Engineer: The target is a DUF4222 domain-containing protein from Klebsiella, or possibly one domain of it: MFKLIQRGQLFADCHGWLVLIHSCDTRTVRYWRQGRINTTSIDRFNNDFEPLSHEEAQQIKADLEQSEHIKKLRSQRAA

The starting design is an 81-residue minibinder: SAEMSRRIRELLREVNRMSAADQAELARILRQVAADLGEPPVVAPVPTPKGTVYELIVDPDNEELMRAIARAIERFVRAKQ

Predicted starting complex, target first:
Amino acid sequence: MFKLIQRGQLFADCHGWLVLIHSCDTRTVRYWRQGRINTTSIDRFNNDFEPLSHEEAQQIKADLEQSEHIKKLRSQRAA
Amino acid sequence: SAEMSRRIRELLREVNRMSAADQAELARILRQVAADLGEPPVVAPVPTPKGTVYELIVDPDNEELMRAIARAIERFVRAKQ
Repeated sequence: MFKLIQRGQLFADCHGWLVLIHSCDTRTVRYWRQGRINTTSIDRFNNDFEPLSHEEAQQIKADLEQSEHIKKLRSQRAA
Repeated sequence: SAEMSRRIRELLREVNRMSAADQAELARILRQVAADLGEPPVVAPVPTPKGTVYELIVDPDNEELMRAIARAIERFVRAKQ
């Protein structure tokens, strides 16, 4: 089967932490996890991480945007 | 382009219902499309116990390559209908 793999795609590790593809080629993946960039082989990446669906990824992005919006509103009120 | 990525994923759902031989043929076609544009290979075959997984790797900002890939997959799907 075919899978499209692109930078900016979200995955999850076995503990549920977010993993973000920074860059990849046909042999290696560079990804962000817990504020650090890591490099691994494609095979190891496929074994260690699970892709998030488009819907799951959109929900996580929306939750992050809402959190930043609330912080902004609180900052404006304190002024 | 997020729209082109969605289109490619839609087309790949059709491809993923095809035979292993057809999928291998498409993998060769897509490698040729990338080579014709002077790009590195875009398909990585990953063997698994249940069959080969073809990882298609294309920078979403490479619009010419994205468009060429989408067109090649679309023509392939139509040819198999």

Where do they meet?

Analyst: The binder's second strand pairs with the target's N-terminal strand through backbone hydrogen bonds to M1, K3 and I5. The binder's first two helices cover target F2 and L4, and the loop after the paired strand meets target Q6 and R7. The site also takes in target C24 to T26 and a helix containing I42 to N46. All structures and binding outcomes here are computational estimates, and none has been measured.

Engineer: Will V58I let the binder engage the target more strongly?

Analyst: No, about as strongly, the prediction says. Binder V58 sits in the loop just past the paired strand, its backbone hydrogen-bonded to target Q6. Isoleucine keeps that bond and reaches target L4, with no evident benefit. The starting design stays.

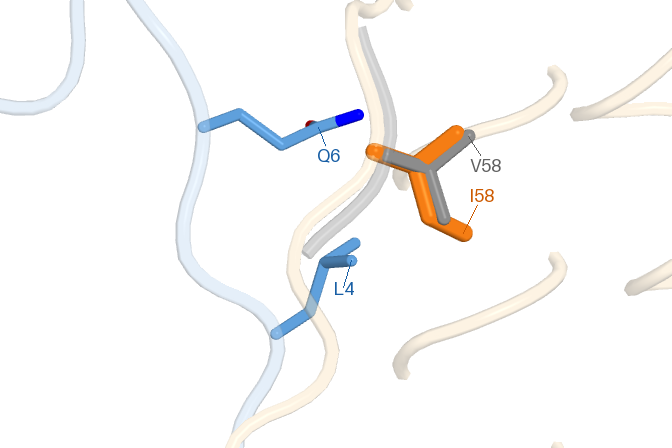
V58I beside target L4 and Q6, with the old side chain gray, the new one orange and target residues blue. Here and below, any dashes link polar atoms that lie close in one sampled model; the discussion ignores those that don't recur across predictions.

Engineer: Is V58K likely to gain or lose affinity?

Analyst: Likely to lose it. Where valine has a backbone bond to target Q6, the lysine variant yields no reliable binding geometry, so its contacts cannot explain the loss. It is set aside.

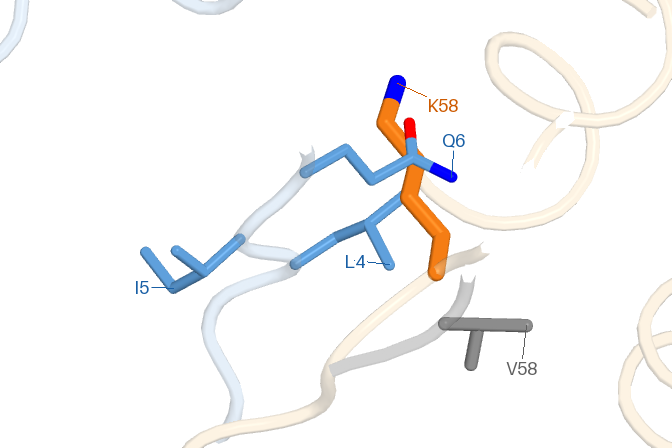
V58K laid onto the earlier design's pose, with target L4, I5 and Q6.

Engineer: I'm deciding whether to order L56F. Does it bind better or worse than the starting design?

Analyst: Worse; predicted binding drops. Binder L56, in the paired strand, makes backbone bonds to target K3 and I5 and rests against L4. With phenylalanine, the complex cannot be modelled with confidence. The ring may be too bulky for this space, and leucine stays.

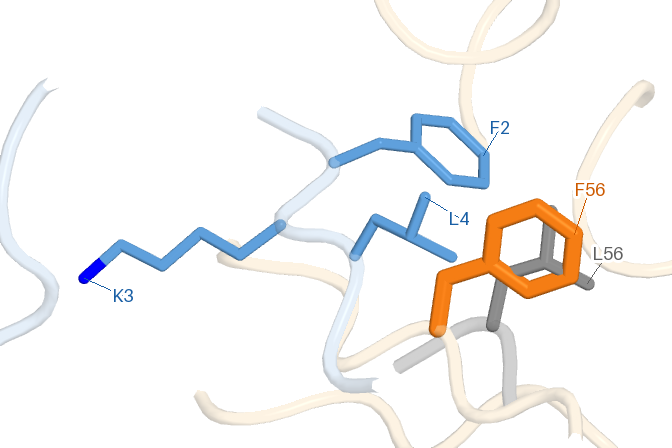
L56F with target F2, K3 and L4.

Engineer: Would I8V disrupt binding?

Analyst: No, modelled binding looks undisturbed. Binder I8, in the first helix, touches target L4, and the smaller valine does too. Binder R9 also picks up a hydrogen bond to target Q9, but nothing improves overall, so the mutation is not kept.

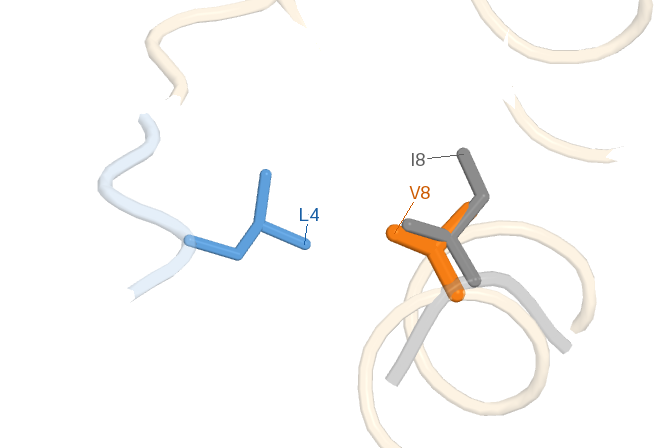
I8V next to target L4.

Engineer: Does the binder bind better with E55Y?

Analyst: Yes, far better in the prediction. Binder E55, in the paired strand, lies against target I5 and hydrogen-bonds to N46. Tyrosine retains both interactions and also packs against target K3, I42, F45 and N46. Binder V46 gains contact with target D43 and N46, and the bond from binder R9 to target Q9 appears. The ring probably covers a largely nonpolar patch between the target's strand and helix that suits a charged glutamate poorly, while the hydroxyl still offers a polar partner. This becomes the best design so far.

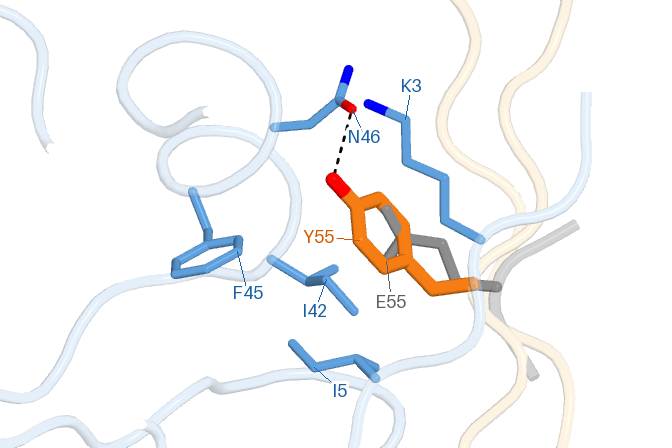
E55Y among target K3, I5, I42, F45 and N46.

Engineer: Say we add S5T to that. Gain, loss, or no real change?

Analyst: No real change is expected. Either side chain, in the binder's first helix, uses its hydroxyl to bond with target Q6. Binder V46 gains contact with target I42, while binder R9 loses its bond to Q9. Serine stays.

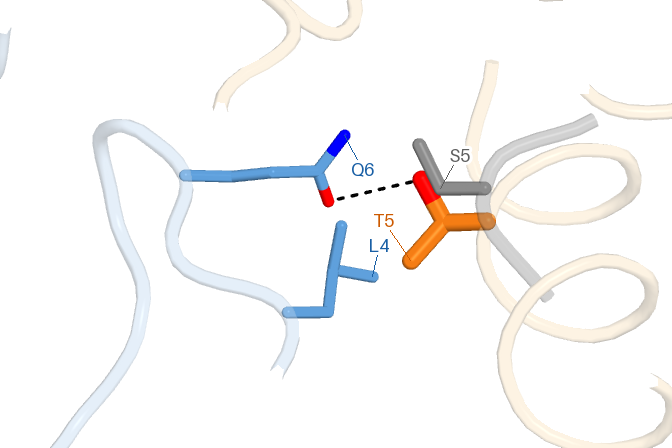
S5T near target L4 and Q6.

Engineer: Will P41T make the binder engage more strongly?

Analyst: No, the computed strength is about the same. Binder P41, in a loop, only grazes target T26. Threonine settles against it, and binder V53 gains contact with target M1, but these additions seem to count for little. The mutation is left out.

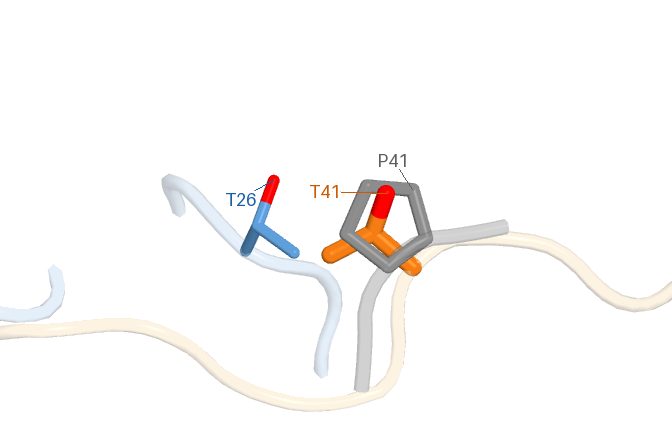
P41T beside target T26.

Engineer: Assess whether I57V is likely to gain or lose affinity.

Analyst: Likely neither; predicted affinity holds. Binder I57, at the end of the paired strand, lies against target C24, D25 and T26. Valine, also branched and nonpolar, reaches all three, and binder A44 now touches target I42. The design still carries only E55Y.

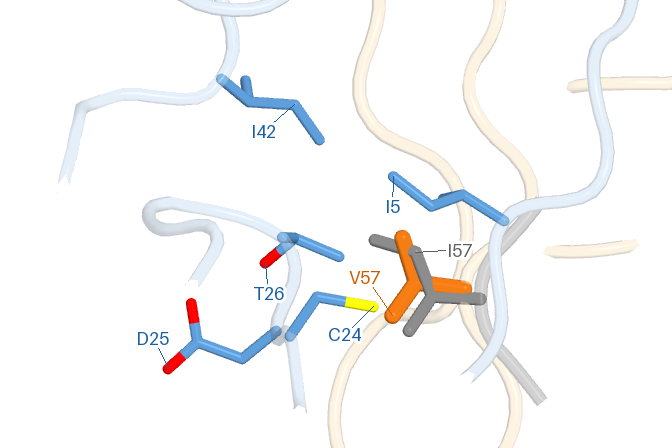
I57V with target I5, C24, D25, T26 and I42.

Engineer: What about ordering V58K on top of E55Y? Is it better or worse than the best design so far?

Analyst: Better; predicted binding improves. Beyond valine's backbone bond to target Q6, lysine packs against L4 and Q6, hydrogen-bonds to Q6 and adds a backbone bond with I5, extending the strand pairing. Binder V46 also reaches target I42. Lost are the links from binder R9 to target Q9, D59 to target R7, and P60 to target Q6.

The same mutation is predicted to hurt the starting design, and the only difference between the two backgrounds is E55Y. Perhaps the tyrosine anchors the strand well enough for lysine to settle into place. E55Y/V58K is now the best design so far.

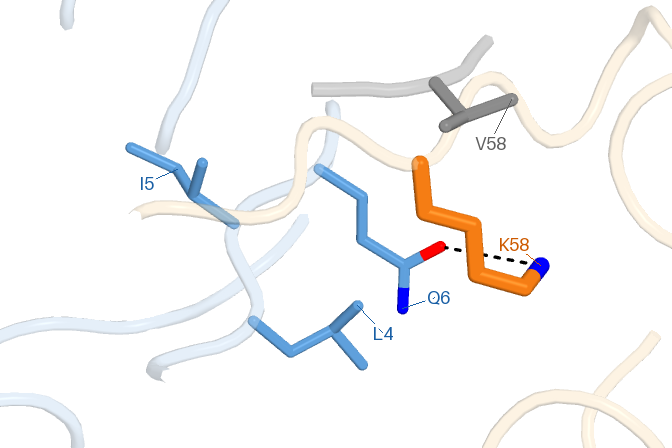
V58K with target L4, I5 and Q6.

Engineer: Would M66N disrupt binding?

Analyst: No, it is predicted to enhance it. Position 66 is in the binder's third helix, and neither methionine nor asparagine makes lasting contact with the target. Elsewhere, binder V53 meets target N46, D59 regains its salt bridge with target R7, and P60 packs against R7. The effect is presumably indirect, perhaps a shift in how the binder holds that loop, but the contacts do not show how. M66N joins the best design so far.

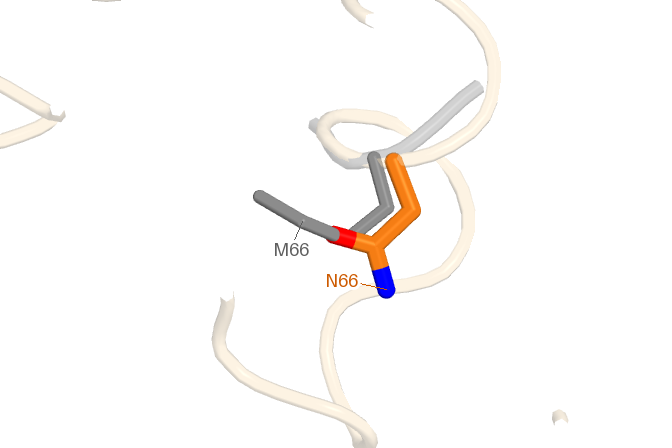
M66N, with no target residue close enough to be drawn.

Engineer: Does the binder bind better with L26R?

Analyst: No, worse in the model. Binder L26, in the second helix, is one of the side chains around target F2. Arginine hardly meets that ring, although binder A27 now touches it. A long, charged side chain probably fits badly in this nonpolar cluster, so leucine stays.

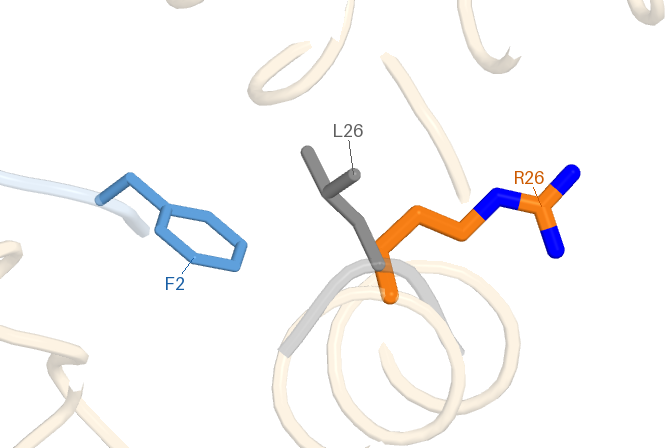
L26R beside target F2.

Engineer: Suppose we put in I57F. Gain, loss, or no real change?

Analyst: A large predicted loss. In the current design, binder I57 touches target I5, C24, D25 and T26. Phenylalanine keeps only I5 and C24, and binder V53 loses target N46. New contacts from binder I8 and R9 to target L4, and from K58 to target R7, do not compensate. Since valine is tolerated earlier, this spot seems to want a compact, branched shape that a flat ring cannot supply. Isoleucine stays.

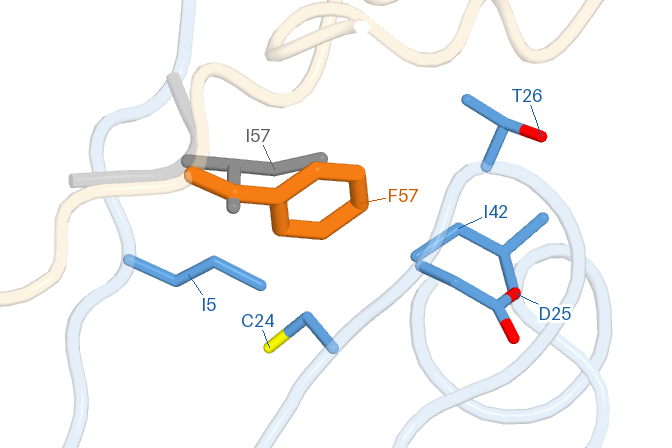
I57F with target I5, C24, D25, T26 and I42.

Engineer: Will Y54H let the binder engage more strongly?

Analyst: No, about as strongly by this estimate. Binder Y54, in the paired strand, makes backbone bonds to target M1 and K3 and packs against F2. Histidine's smaller ring preserves all of that. Binder V53 loses target N46 and D59 loses its salt bridge to target R7, without evident cost. The mutation is not adopted.

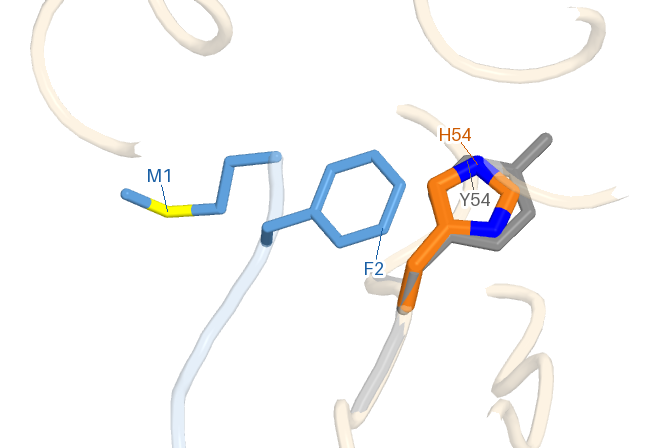
Y54H with target M1 and F2.

Engineer: Is R9E likely to gain or lose affinity?

Analyst: Neither; computed affinity holds despite the charge reversal. Binder R9, in the first helix, rests against target L4, and so does glutamate. The contact probably relies on the carbon stem that both side chains have. Arginine stays.

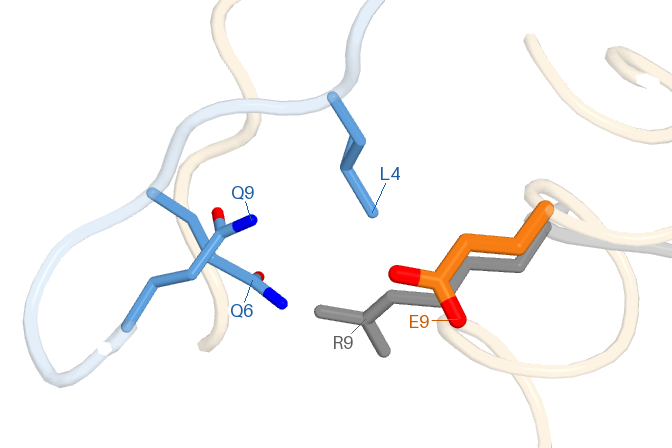
R9E near target L4, Q6 and Q9.

Engineer: If I order T52V, should I expect better or worse binding than with the best design so far?

Analyst: Neither, it's predicted to be about the same. Binder T52 begins the paired strand and bonds to target M1 through its backbone. Valine has a similar shape, suits strands well and keeps that bond, so the hydroxyl looks dispensable. The design is unchanged.

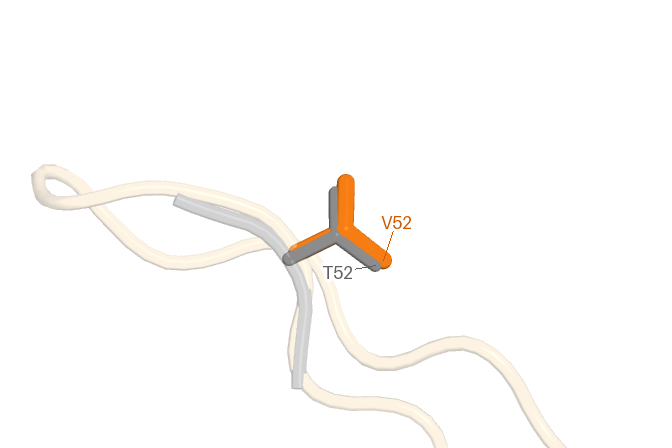
T52V, with no target residue near enough to be drawn.

Engineer: Would L26A disrupt binding?

Analyst: No, predicted binding looks undisturbed. Like leucine, alanine in the binder's second helix touches target F2. Binder A27 gains contact with the ring as Q23 loses it. This suggests that the trouble with arginine here is its charge or length, more than the absence of leucine. With no gain, L26A is left out.

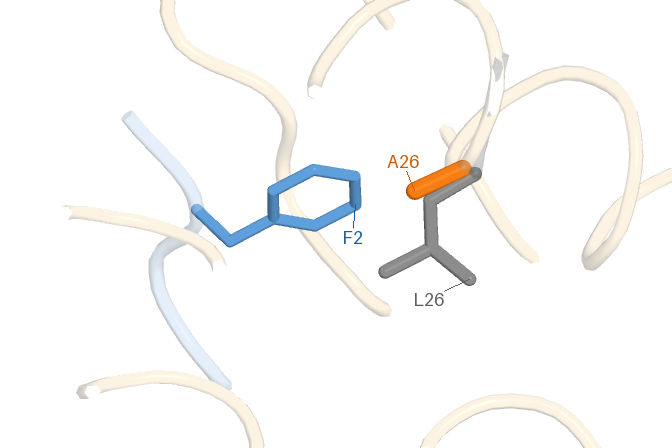
L26A beside target F2.

Engineer: Does the binder bind better with T48S?

Analyst: No, about the same in the model. Binder T48 is in the loop between the two strands and only brushes target N46, as does serine. Removing a methyl group at the edge of the site changes little, and threonine stays.

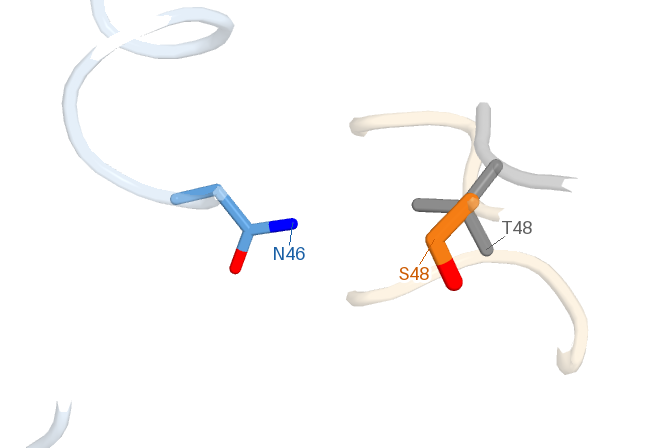
T48S near target N46.

Engineer: Say we engineer in L56N. Gain, loss, or no real change?

Analyst: Loss, and the predicted drop is large. Binder L56 packs against target L4 in the middle of the strand pairing, and the asparagine variant gives no trustworthy arrangement of the two proteins. A polar amide probably suits this nonpolar spot poorly, and asparagine is also a weak strand former. Taken with L56F, that suggests both shape and hydrophobicity matter here. Leucine stays.

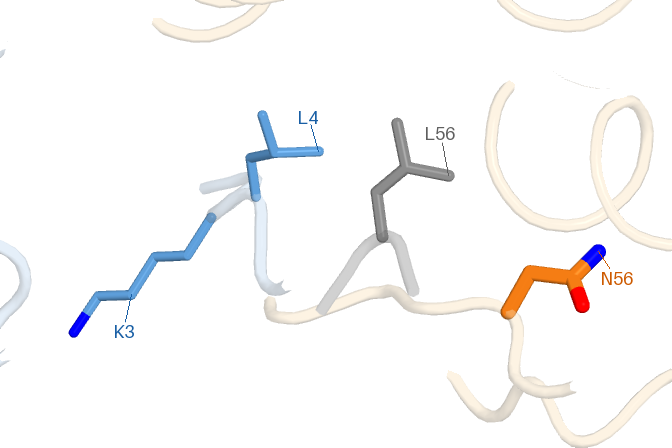
L56N laid onto the earlier design's pose, with target K3 and L4.

Engineer: Will Q23D let the binder engage more strongly?

Analyst: No, the expected strength is about the same. Binder Q23, in the second helix, hydrogen-bonds to the backbone of target M1 and touches F2, and aspartate does both. Binder L12 gains target L4, P60 gains target Q6, and V53 trades target N46 for M1. These shifts bring no net benefit, so the mutation is not kept.

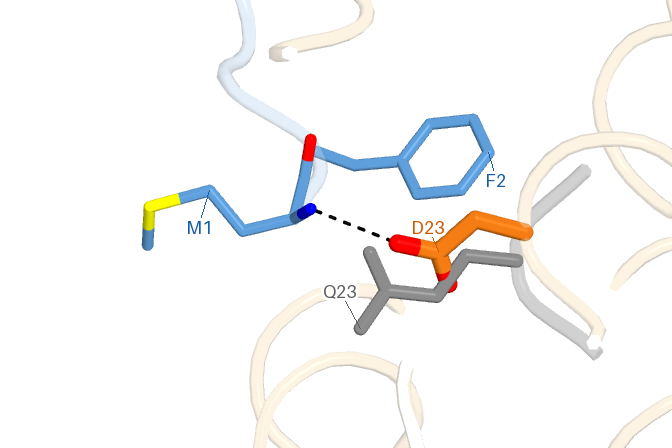
Q23D with target M1 and F2.

Engineer: Which design comes out best overall?

Analyst: E55Y/V58K/M66N, which has a confidently modelled interface and is predicted to bind far better than the starting design. Its sequence is: SAEMSRRIRELLREVNRMSAADQAELARILRQVAADLGEPPVVAPVPTPKGTVYYLIKDPDNEELNRAIARAIERFVRAKQ

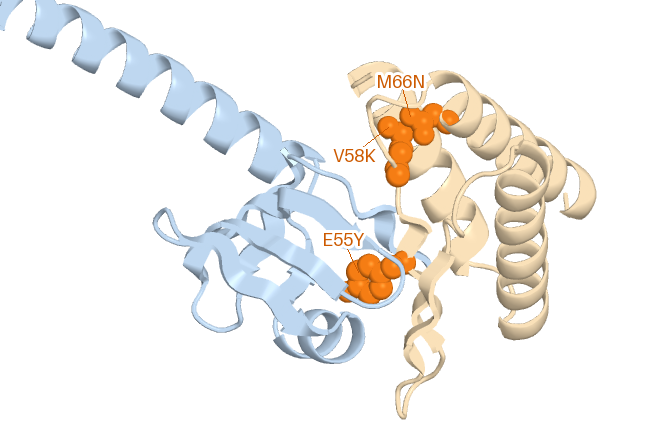
The whole final complex, with the target pale blue, the binder pale orange and the side chains that differ from the start as orange spheres.

Engineer: So what does this target want from a binder?

Analyst: The predictions favor a strand that pairs with target M1, K3 and I5, with well-fitted side chains along it. The largest gain comes from tyrosine at binder position 55, covering target I5, I42 and F45 while hydrogen-bonding to N46. Position 56 favors leucine against target L4, and position 57 favors isoleucine or valine against target C24 to T26. Lysine at 58 helps beside target Q6, but only in the design that already has Y55. Asparagine at 66 also helps, apparently indirectly.

Around that strand, the modelled binder encloses target F2 with helical residues, including L12, V15, N16 and L26, and offers D59 and D61 to target R7. The mutations tried at binder positions 5, 8, 9, 23, 41, 48, 52 and 54 make little predicted difference, even when they add a contact. The predictions argue against phenylalanine at 56 or 57, asparagine at 56, and arginine at 26 beside target F2.